# Editing a minibinder against a molybdopterin synthase subunit

The target is the molybdopterin synthase sulfur carrier subunit from Alphaproteobacteria.

Target sequence: MATILFLGRLRESVGAGALTVTLPAGVRDTERLRDWLAAEHPALREPSVRIAVNAELHPRQTPLDDGDEIAFLPPVSGG

Starting binder: SLNGEPPPNGLPPEIERLLERMANVIMEIEERREANEGISEEEERELLSQIDKEEVRRALEELERMPKVEPAFKRLFRAIAARVL

Folding the sequences together gives this model.
């Protein structure tokens, strides 16, 4: 089971601050995860939304496994 | 209002905003590091200076006293803060 956190306005968009899920077999990196969740929660597809894996931020897609802790972070609000 | 109150197990709003600011700075650093020209230690230090380190330390202390916050949020904040301090 993976833990997924949603910060800021993304919490409201998703309707939860945290989810525990079993990742589908084909969802094994951050880009695939974004696409899978964005099907129901379009705000997550925005390029400015960042994804941390086990509290590390990476500029490129990152591999995922069950047991990982994942966070979706919105861009800094304002300008 | 609901916008002014965080969920019971989430980060307080001020700490959540601080986390988002830190994450933004870290992503800028990582993006520049992967760029062809890279990033110098001086440039990295300048970017990190956008974050008030004392504010980060106070937030860490406050989180230690909040047992109801979901542990994954605390782990995220601690790890991101360690990149800044």
């Amino acid at each position: 089971m993976a833990t997924i956190l949603f910060l800021g306005r993304l919490r409201e968009s998703v309707g939860a601050g945290a989810l525990t899920v079993t990742l589908p077999a084909g969802v094994r990196d951050t880009e695939r995860l974004r696409d899978w969740l964005a099907a129901e929660h379009p705000a997550l597809r925005e390029p400015s939304v960042r994804i941390a894996v086990n509290a590390e931020l990476h500029p490129r897609q990152t591999p995922l496994d069950d047991g990982d802790e994942i966070a979706f972070l919105p861009p800094v609000s304002g300008g | 209002s609901l916008n002014g109150e965080p969920p019971p197990n989430g980060l307080p709003p001020e700490i959540e905003r601080l986390l988002e600011r830190m994450a933004n700075v870290i992503m800028e650093i990582e993006e520049r590091r992967e760029a062809n020209e890279g990033i110098s230690e001086e440039e990295e230090r300048e970017l990190l200076s956008q974050i008030d380190k004392e504010e980060v330390r106070r937030a860490l202390e406050e989180l230690e006293r909040m047992p109801k916050v979901e542990p994954a949020f605390k782990r995220l904040f601690r790890a991101i803060a360690a990149r800044v301090l």

All structures and outcomes here are model predictions, not experimental measurements.

## Trial 1: What does Phe73→Val do?

Prediction: The modelled interface deteriorates. In binder helix 4, Phe73 lies against the target's Leu5, Leu7 and Gly17, while valine reaches only Leu5. It is probably too short to cover this hydrophobic patch. The starting design remains the incumbent.

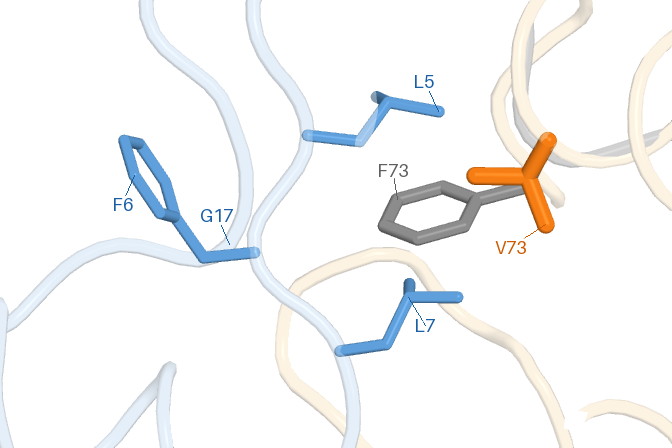
Phe73→Val near target Leu5, Leu7 and Gly17, with the old side chain gray, the new one orange and target residues blue. Only one of the repeated predictions is pictured each time, with dashes for its possible hydrogen bonds; the discussion ignores those that don't recur across predictions.

## Trial 2: How do Glu30→Tyr and Leu76→Phe fare?

Prediction: The pair scores far below the incumbent and is dropped. Tyr30, in helix 1, keeps glutamate's contact with target Pro59. In helix 4, Phe76 retains target Ala55 and Ala71 and adds Leu7, Ala52 and Leu73. Crowding is possible, but neither edit can be singled out.

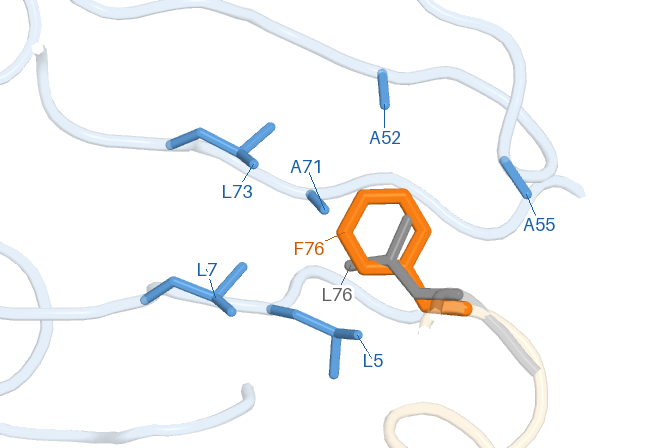
Leu76→Phe among target Leu7, Ala52, Ala55, Ala71 and Leu73.

## Trial 3: What follows from Ala23→Leu and Glu31→Arg?

Prediction: Binding becomes far less likely, by the model, so neither helix 1 edit stays. Leu23 presses against target Leu73, which alanine only grazed. Arg31 forfeits glutamate's salt bridge to target Arg50, and the binder shifts position. Added bulk, charge repulsion or both could be responsible.

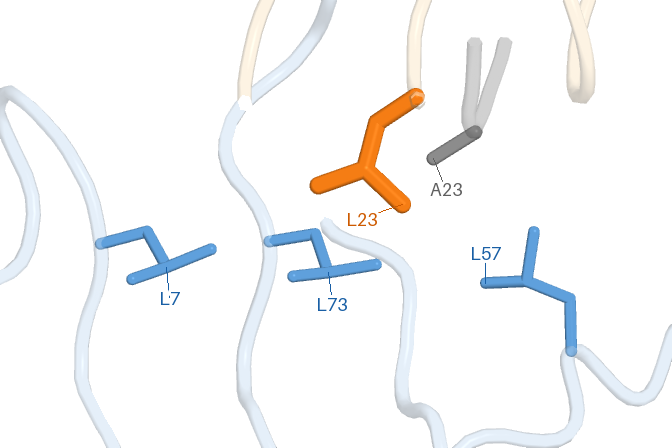
Ala23→Leu beside target Leu57 and Leu73.

## Trial 4: What happens with Glu20→Leu?

Prediction: The modelled interface improves. Glu20, in helix 1, hydrogen-bonds to the backbone of target Gly8 and touches Pro74. Leucine gives up that bond but meets both Leu73 and Pro74 on the target. This nonpolar surface probably suits a hydrocarbon better than a charge. The Leu20 design becomes the incumbent.

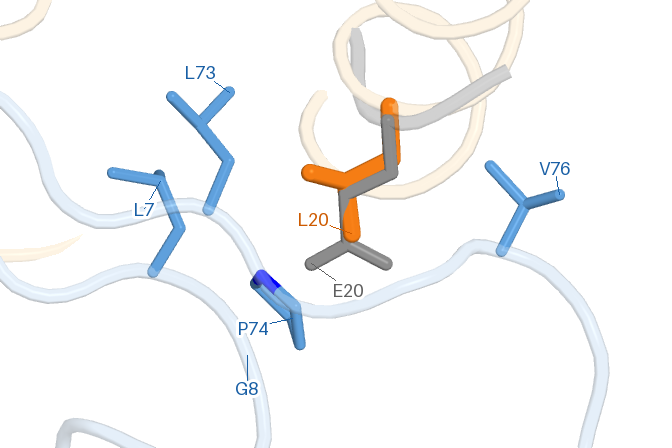
Glu20→Leu near target Gly8, Leu73 and Pro74.

## Trial 5: Does Lys68→Gly make a difference?

Prediction: The design scores level with the incumbent, which stays. Neither residue at this binder loop position makes lasting contact with the target, so there is apparently little to lose.

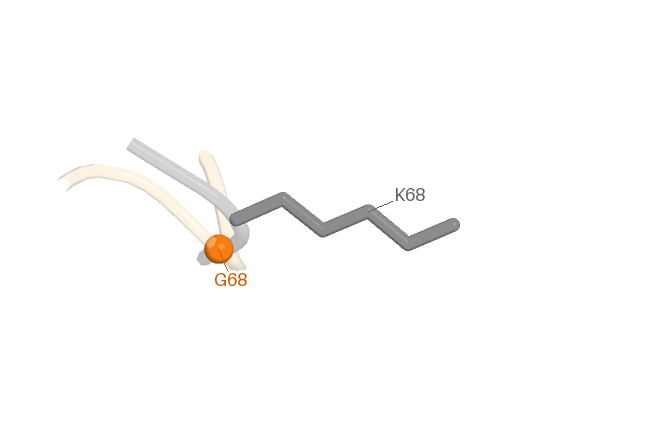
Lys68→Gly, with no target residue close enough to draw.

## Trial 6: What about Asn9→Arg?

Prediction: Little changes, and the edit is set aside. The binder's loop residue Asn9 rests against target Gly17 and Ala18, whereas arginine finds no stable partner. Those contacts seem dispensable.

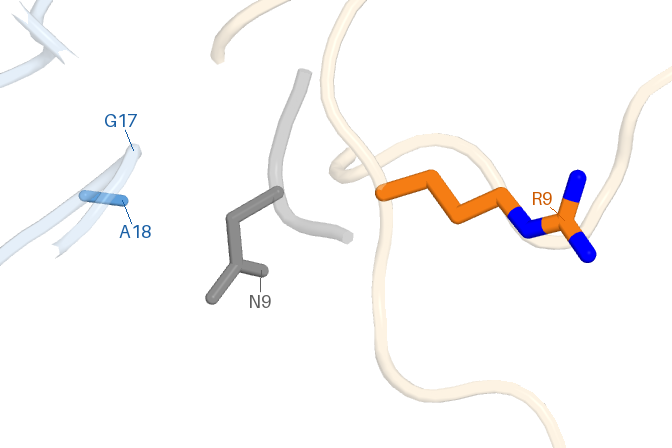
Asn9→Arg near target Gly17 and Ala18.

## Trial 7: How does Asn9→Asp compare?

Prediction: It ties with the incumbent, so Asn9 remains. Aspartate only brushes target Arg11 and Gly17. With either charge tolerated, this position appears to contribute little.

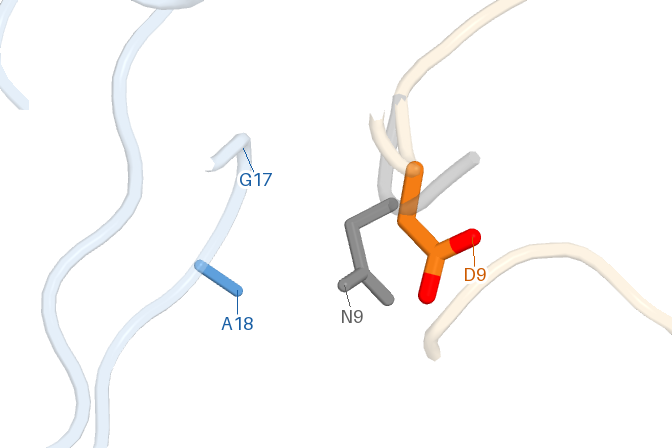
Asn9→Asp near target Gly17 and Ala18.

## Trial 8: What does Glu34→Ile bring?

Prediction: The modelled interface holds steady, and the incumbent stands. In helix 1, isoleucine keeps glutamate's contact with target Pro59 and adds Arg60. Extra nonpolar contact with this target loop brings no evident benefit.

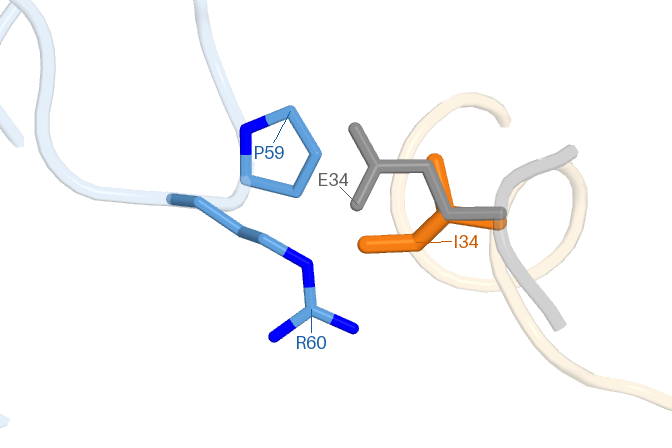
Glu34→Ile beside target Pro59 and Arg60.

## Trial 9: Where do Gly10→Met and Glu16→Gln lead?

Prediction: Binding is about as likely as before, by the model, and neither edit is kept. Met10, in a binder loop, reaches target Arg11 and Gly17, where glycine only skimmed Arg11. In helix 1, Gln16 loses glutamate's salt bridge to Arg11 but preserves the contact with target Leu7 and the hydrogen bond to Gly8's backbone. The bridge may be optional, although methionine could be compensating.

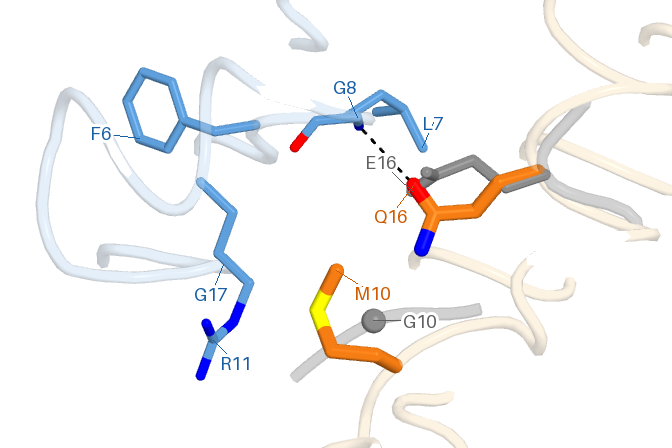
Gly10→Met and Glu16→Gln near target Leu7, Gly8, Arg11 and Gly17.

## Trial 10: What is the effect of Leu76→Val?

Prediction: The result is roughly even, and Leu76 stays. Leucine sits against target Leu5, Ala55 and Ala71, which the shorter valine scarcely reaches. Close packing here seems unnecessary.

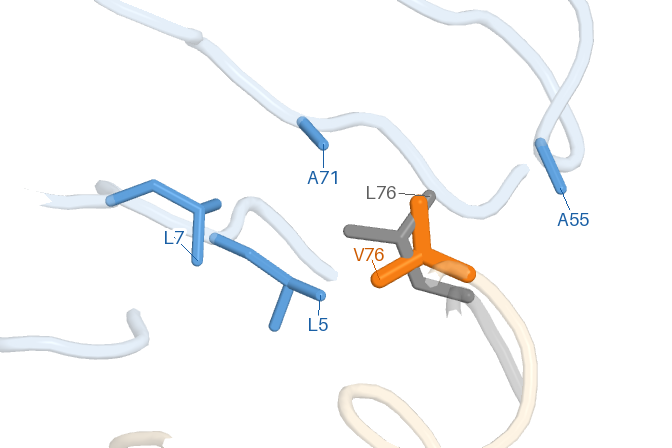
Leu76→Val near target Leu5, Ala55 and Ala71.

## Trial 11: How does Glu16→Tyr play out?

Prediction: The modelled interface deteriorates sharply, and the edit is discarded. Tyrosine touches target Leu7 and Gly8 but loses the backbone hydrogen bond and the Arg11 salt bridge. Binder Leu19 and Phe73 also lose contacts, suggesting that the ring disrupts nearby packing.

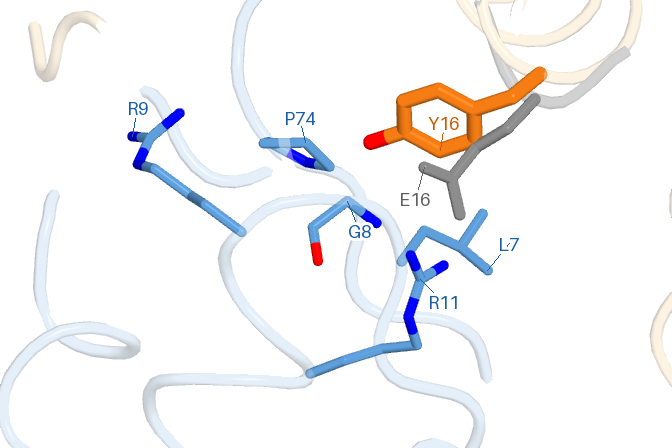
Glu16→Tyr near target Leu7, Gly8 and Arg11.

## Trial 12: And Leu20→Tyr?

Prediction: This design lands far below the incumbent, so Leu20 remains. Tyrosine keeps target Leu73 and Pro74, adds Leu7 and Val76, and hydrogen-bonds to Gly8's backbone. Binder Leu19, however, loses Leu7. The ring may be too bulky, though the contacts alone do not explain so large a drop.

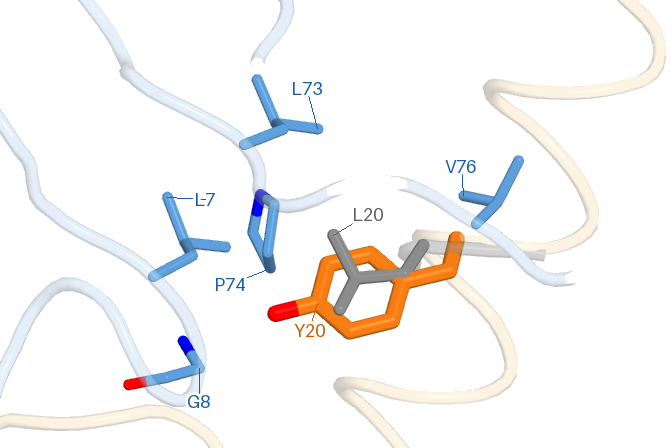
Leu20→Tyr among target Leu7, Gly8, Leu73, Pro74 and Val76.

## Trial 13: What comes of Glu16→Ala and Arg21→His?

Prediction: The pair is less likely to bind, by the model, and is dropped. Ala16 loses glutamate's hold on target Leu7, Gly8 and Arg11. Further along helix 1, His21 just grazes target Val76, as arginine did. Alanine is the likelier cause, but it is not tested alone.

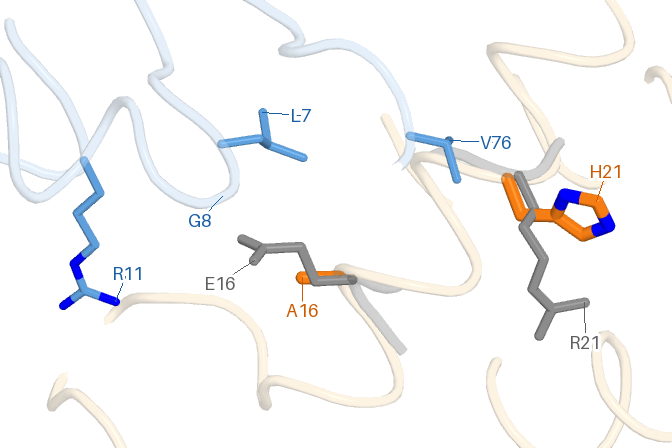
Glu16→Ala and Arg21→His near target Leu7, Gly8, Arg11 and Val76.

## Trial 14: What does Glu16→Asp change?

Prediction: It scores on a par with the incumbent, which stays. Like glutamine, aspartate lacks the salt bridge to target Arg11 but keeps the Leu7 contact and Gly8 hydrogen bond. Across the position 16 variants, that backbone bond tracks the outcome better than the bridge does.

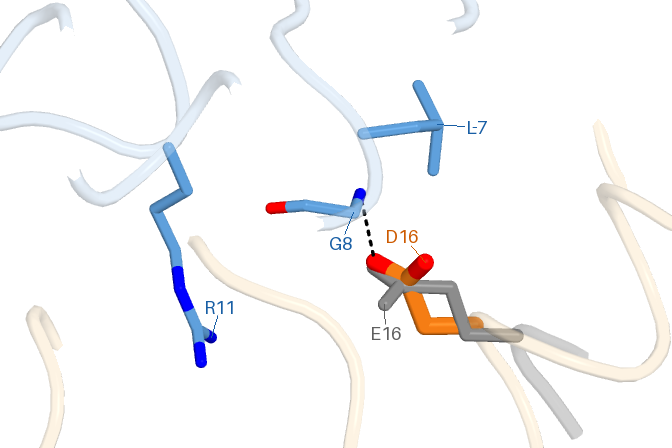
Glu16→Asp beside target Leu7, Gly8 and Arg11.

## Trial 15: How do Leu19→Met and Glu30→Trp compare?

Prediction: The modelled interface deteriorates, and both helix 1 edits are dropped. Met19 touches target Leu7 just as leucine does. Trp30 keeps target Pro59, adds His58 and Arg60, and hydrogen-bonds to His58, while binder Glu34 loses Pro59. These contacts do not reveal which edit is responsible.

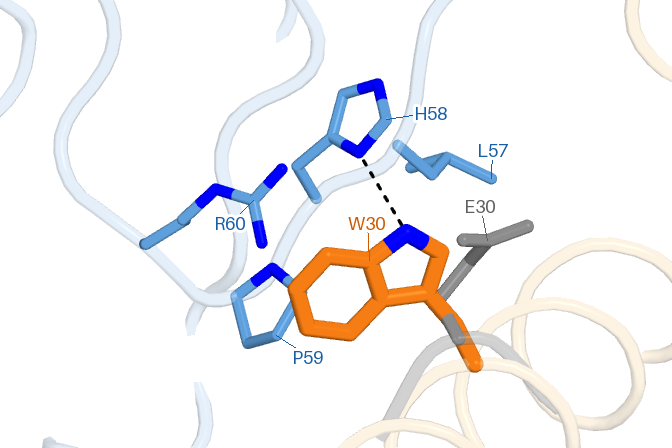
Glu30→Trp beside target His58, Pro59 and Arg60.

## Trial 16: What happens with Phe73→Leu?

Prediction: There is no clear change, so the binder keeps Phe73. Leucine loses target Gly17 but still spans Leu5 and Leu7. Since valine missed Leu7 and fared worse, reach probably matters more than aromaticity.

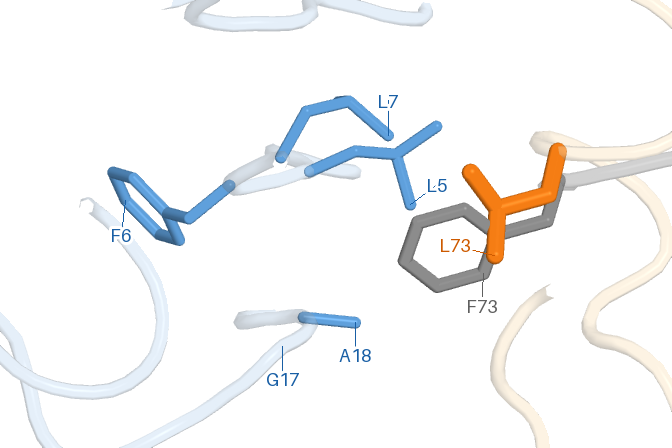
Phe73→Leu near target Leu5, Leu7 and Gly17.

## Trial 17: What do Ala23→Thr and Met27→Phe do?

Prediction: Together they match the incumbent without replacing it. Thr23 makes fuller contact than alanine with target Leu57 and Leu73. Phe27, also in helix 1, retains methionine's contacts with target Arg50, Leu57 and His58 and adds Leu73. Binder Leu20 loses that same Leu73, so the packing may simply be redistributed.

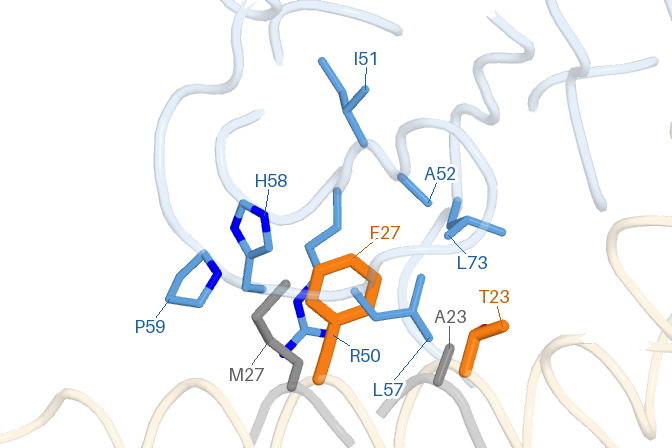
Ala23→Thr and Met27→Phe near target Arg50, Leu57, His58 and Leu73.

## Trial 18: What results from Asn24→Glu and Glu70→His?

Prediction: The pair scores above the incumbent and replaces it. In helix 1, Glu24 keeps asparagine's contact with target Val76 and adds a hydrogen bond to its backbone. His70, in a loop, lightly brushes target Ala18, where glutamate had no lasting contact. The new bond is a plausible explanation, but neither edit is isolated.

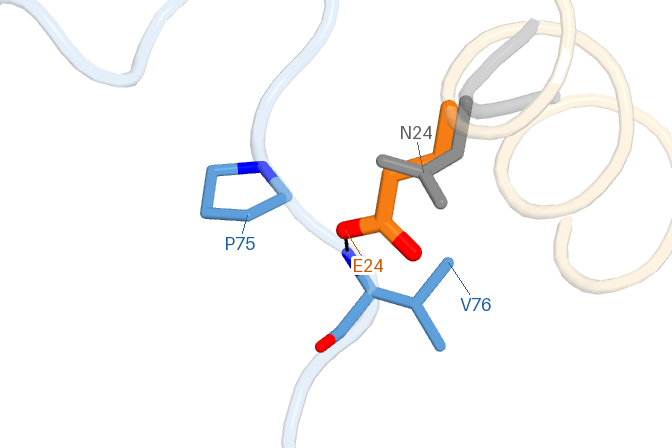
Asn24→Glu beside target Pro75 and Val76.

## Trial 19: How does Arg75→Pro fare?

Prediction: Binding becomes less likely, by the model, so the incumbent stays. Arg75, in helix 4, forms a salt bridge with target Glu69, while proline merely skims Ala55. Losing the bridge may explain this, though proline can also distort a helix.

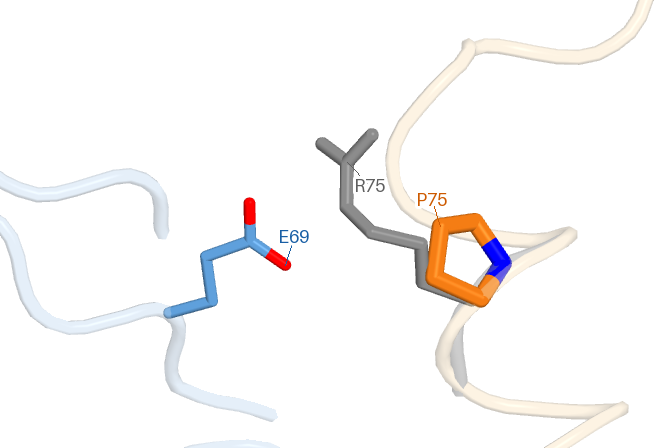
Arg75→Pro near target Glu69.

## What the predictions favor

The best design comes from trial 18 and carries Glu20→Leu, Asn24→Glu and Glu70→His. It scores above the start, and its interface is predicted with confidence.

Final binder: SLNGEPPPNGLPPEIERLLLRMAEVIMEIEERREANEGISEEEERELLSQIDKEEVRRALEELERMPKVHPAFKRLFRAIAARVL

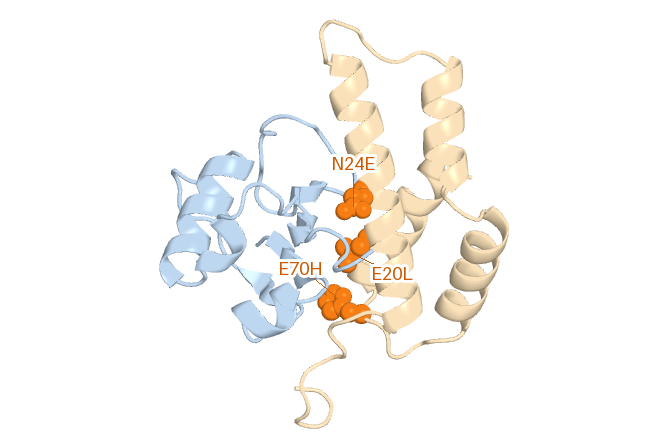
The final complex, with the target pale blue, the binder pale orange and side chains that differ from the start as orange spheres.

The predictions favor well-sized hydrophobic side chains against the target's Leu5, Leu7, Leu73 and Pro74. On the binder, that means leucine at 20 and phenylalanine or leucine at 73, supported by Leu19. Binder Ile26 and Met27 cover target Leu57.

Around this patch, the model prefers hydrogen bonds to the target's backbone: glutamate, aspartate or glutamine at binder position 16 for Gly8, and probably Glu24 for Val76. The salt bridges from binder Glu31 to target Arg50 and binder Arg75 to target Glu69 look worth keeping, although neither is tested cleanly. Binder positions 9, 34 and 68 tolerate the changes tried.

The predictions argue against tyrosine at binder positions 16 and 20, valine at 73 and proline at 75. Alanine at 16, leucine at 23, arginine at 31 and large rings at 30 or 76 also warrant caution, though they appear only in paired edits. Against this target, the model favors side chains that fit their site over those that simply touch more of it.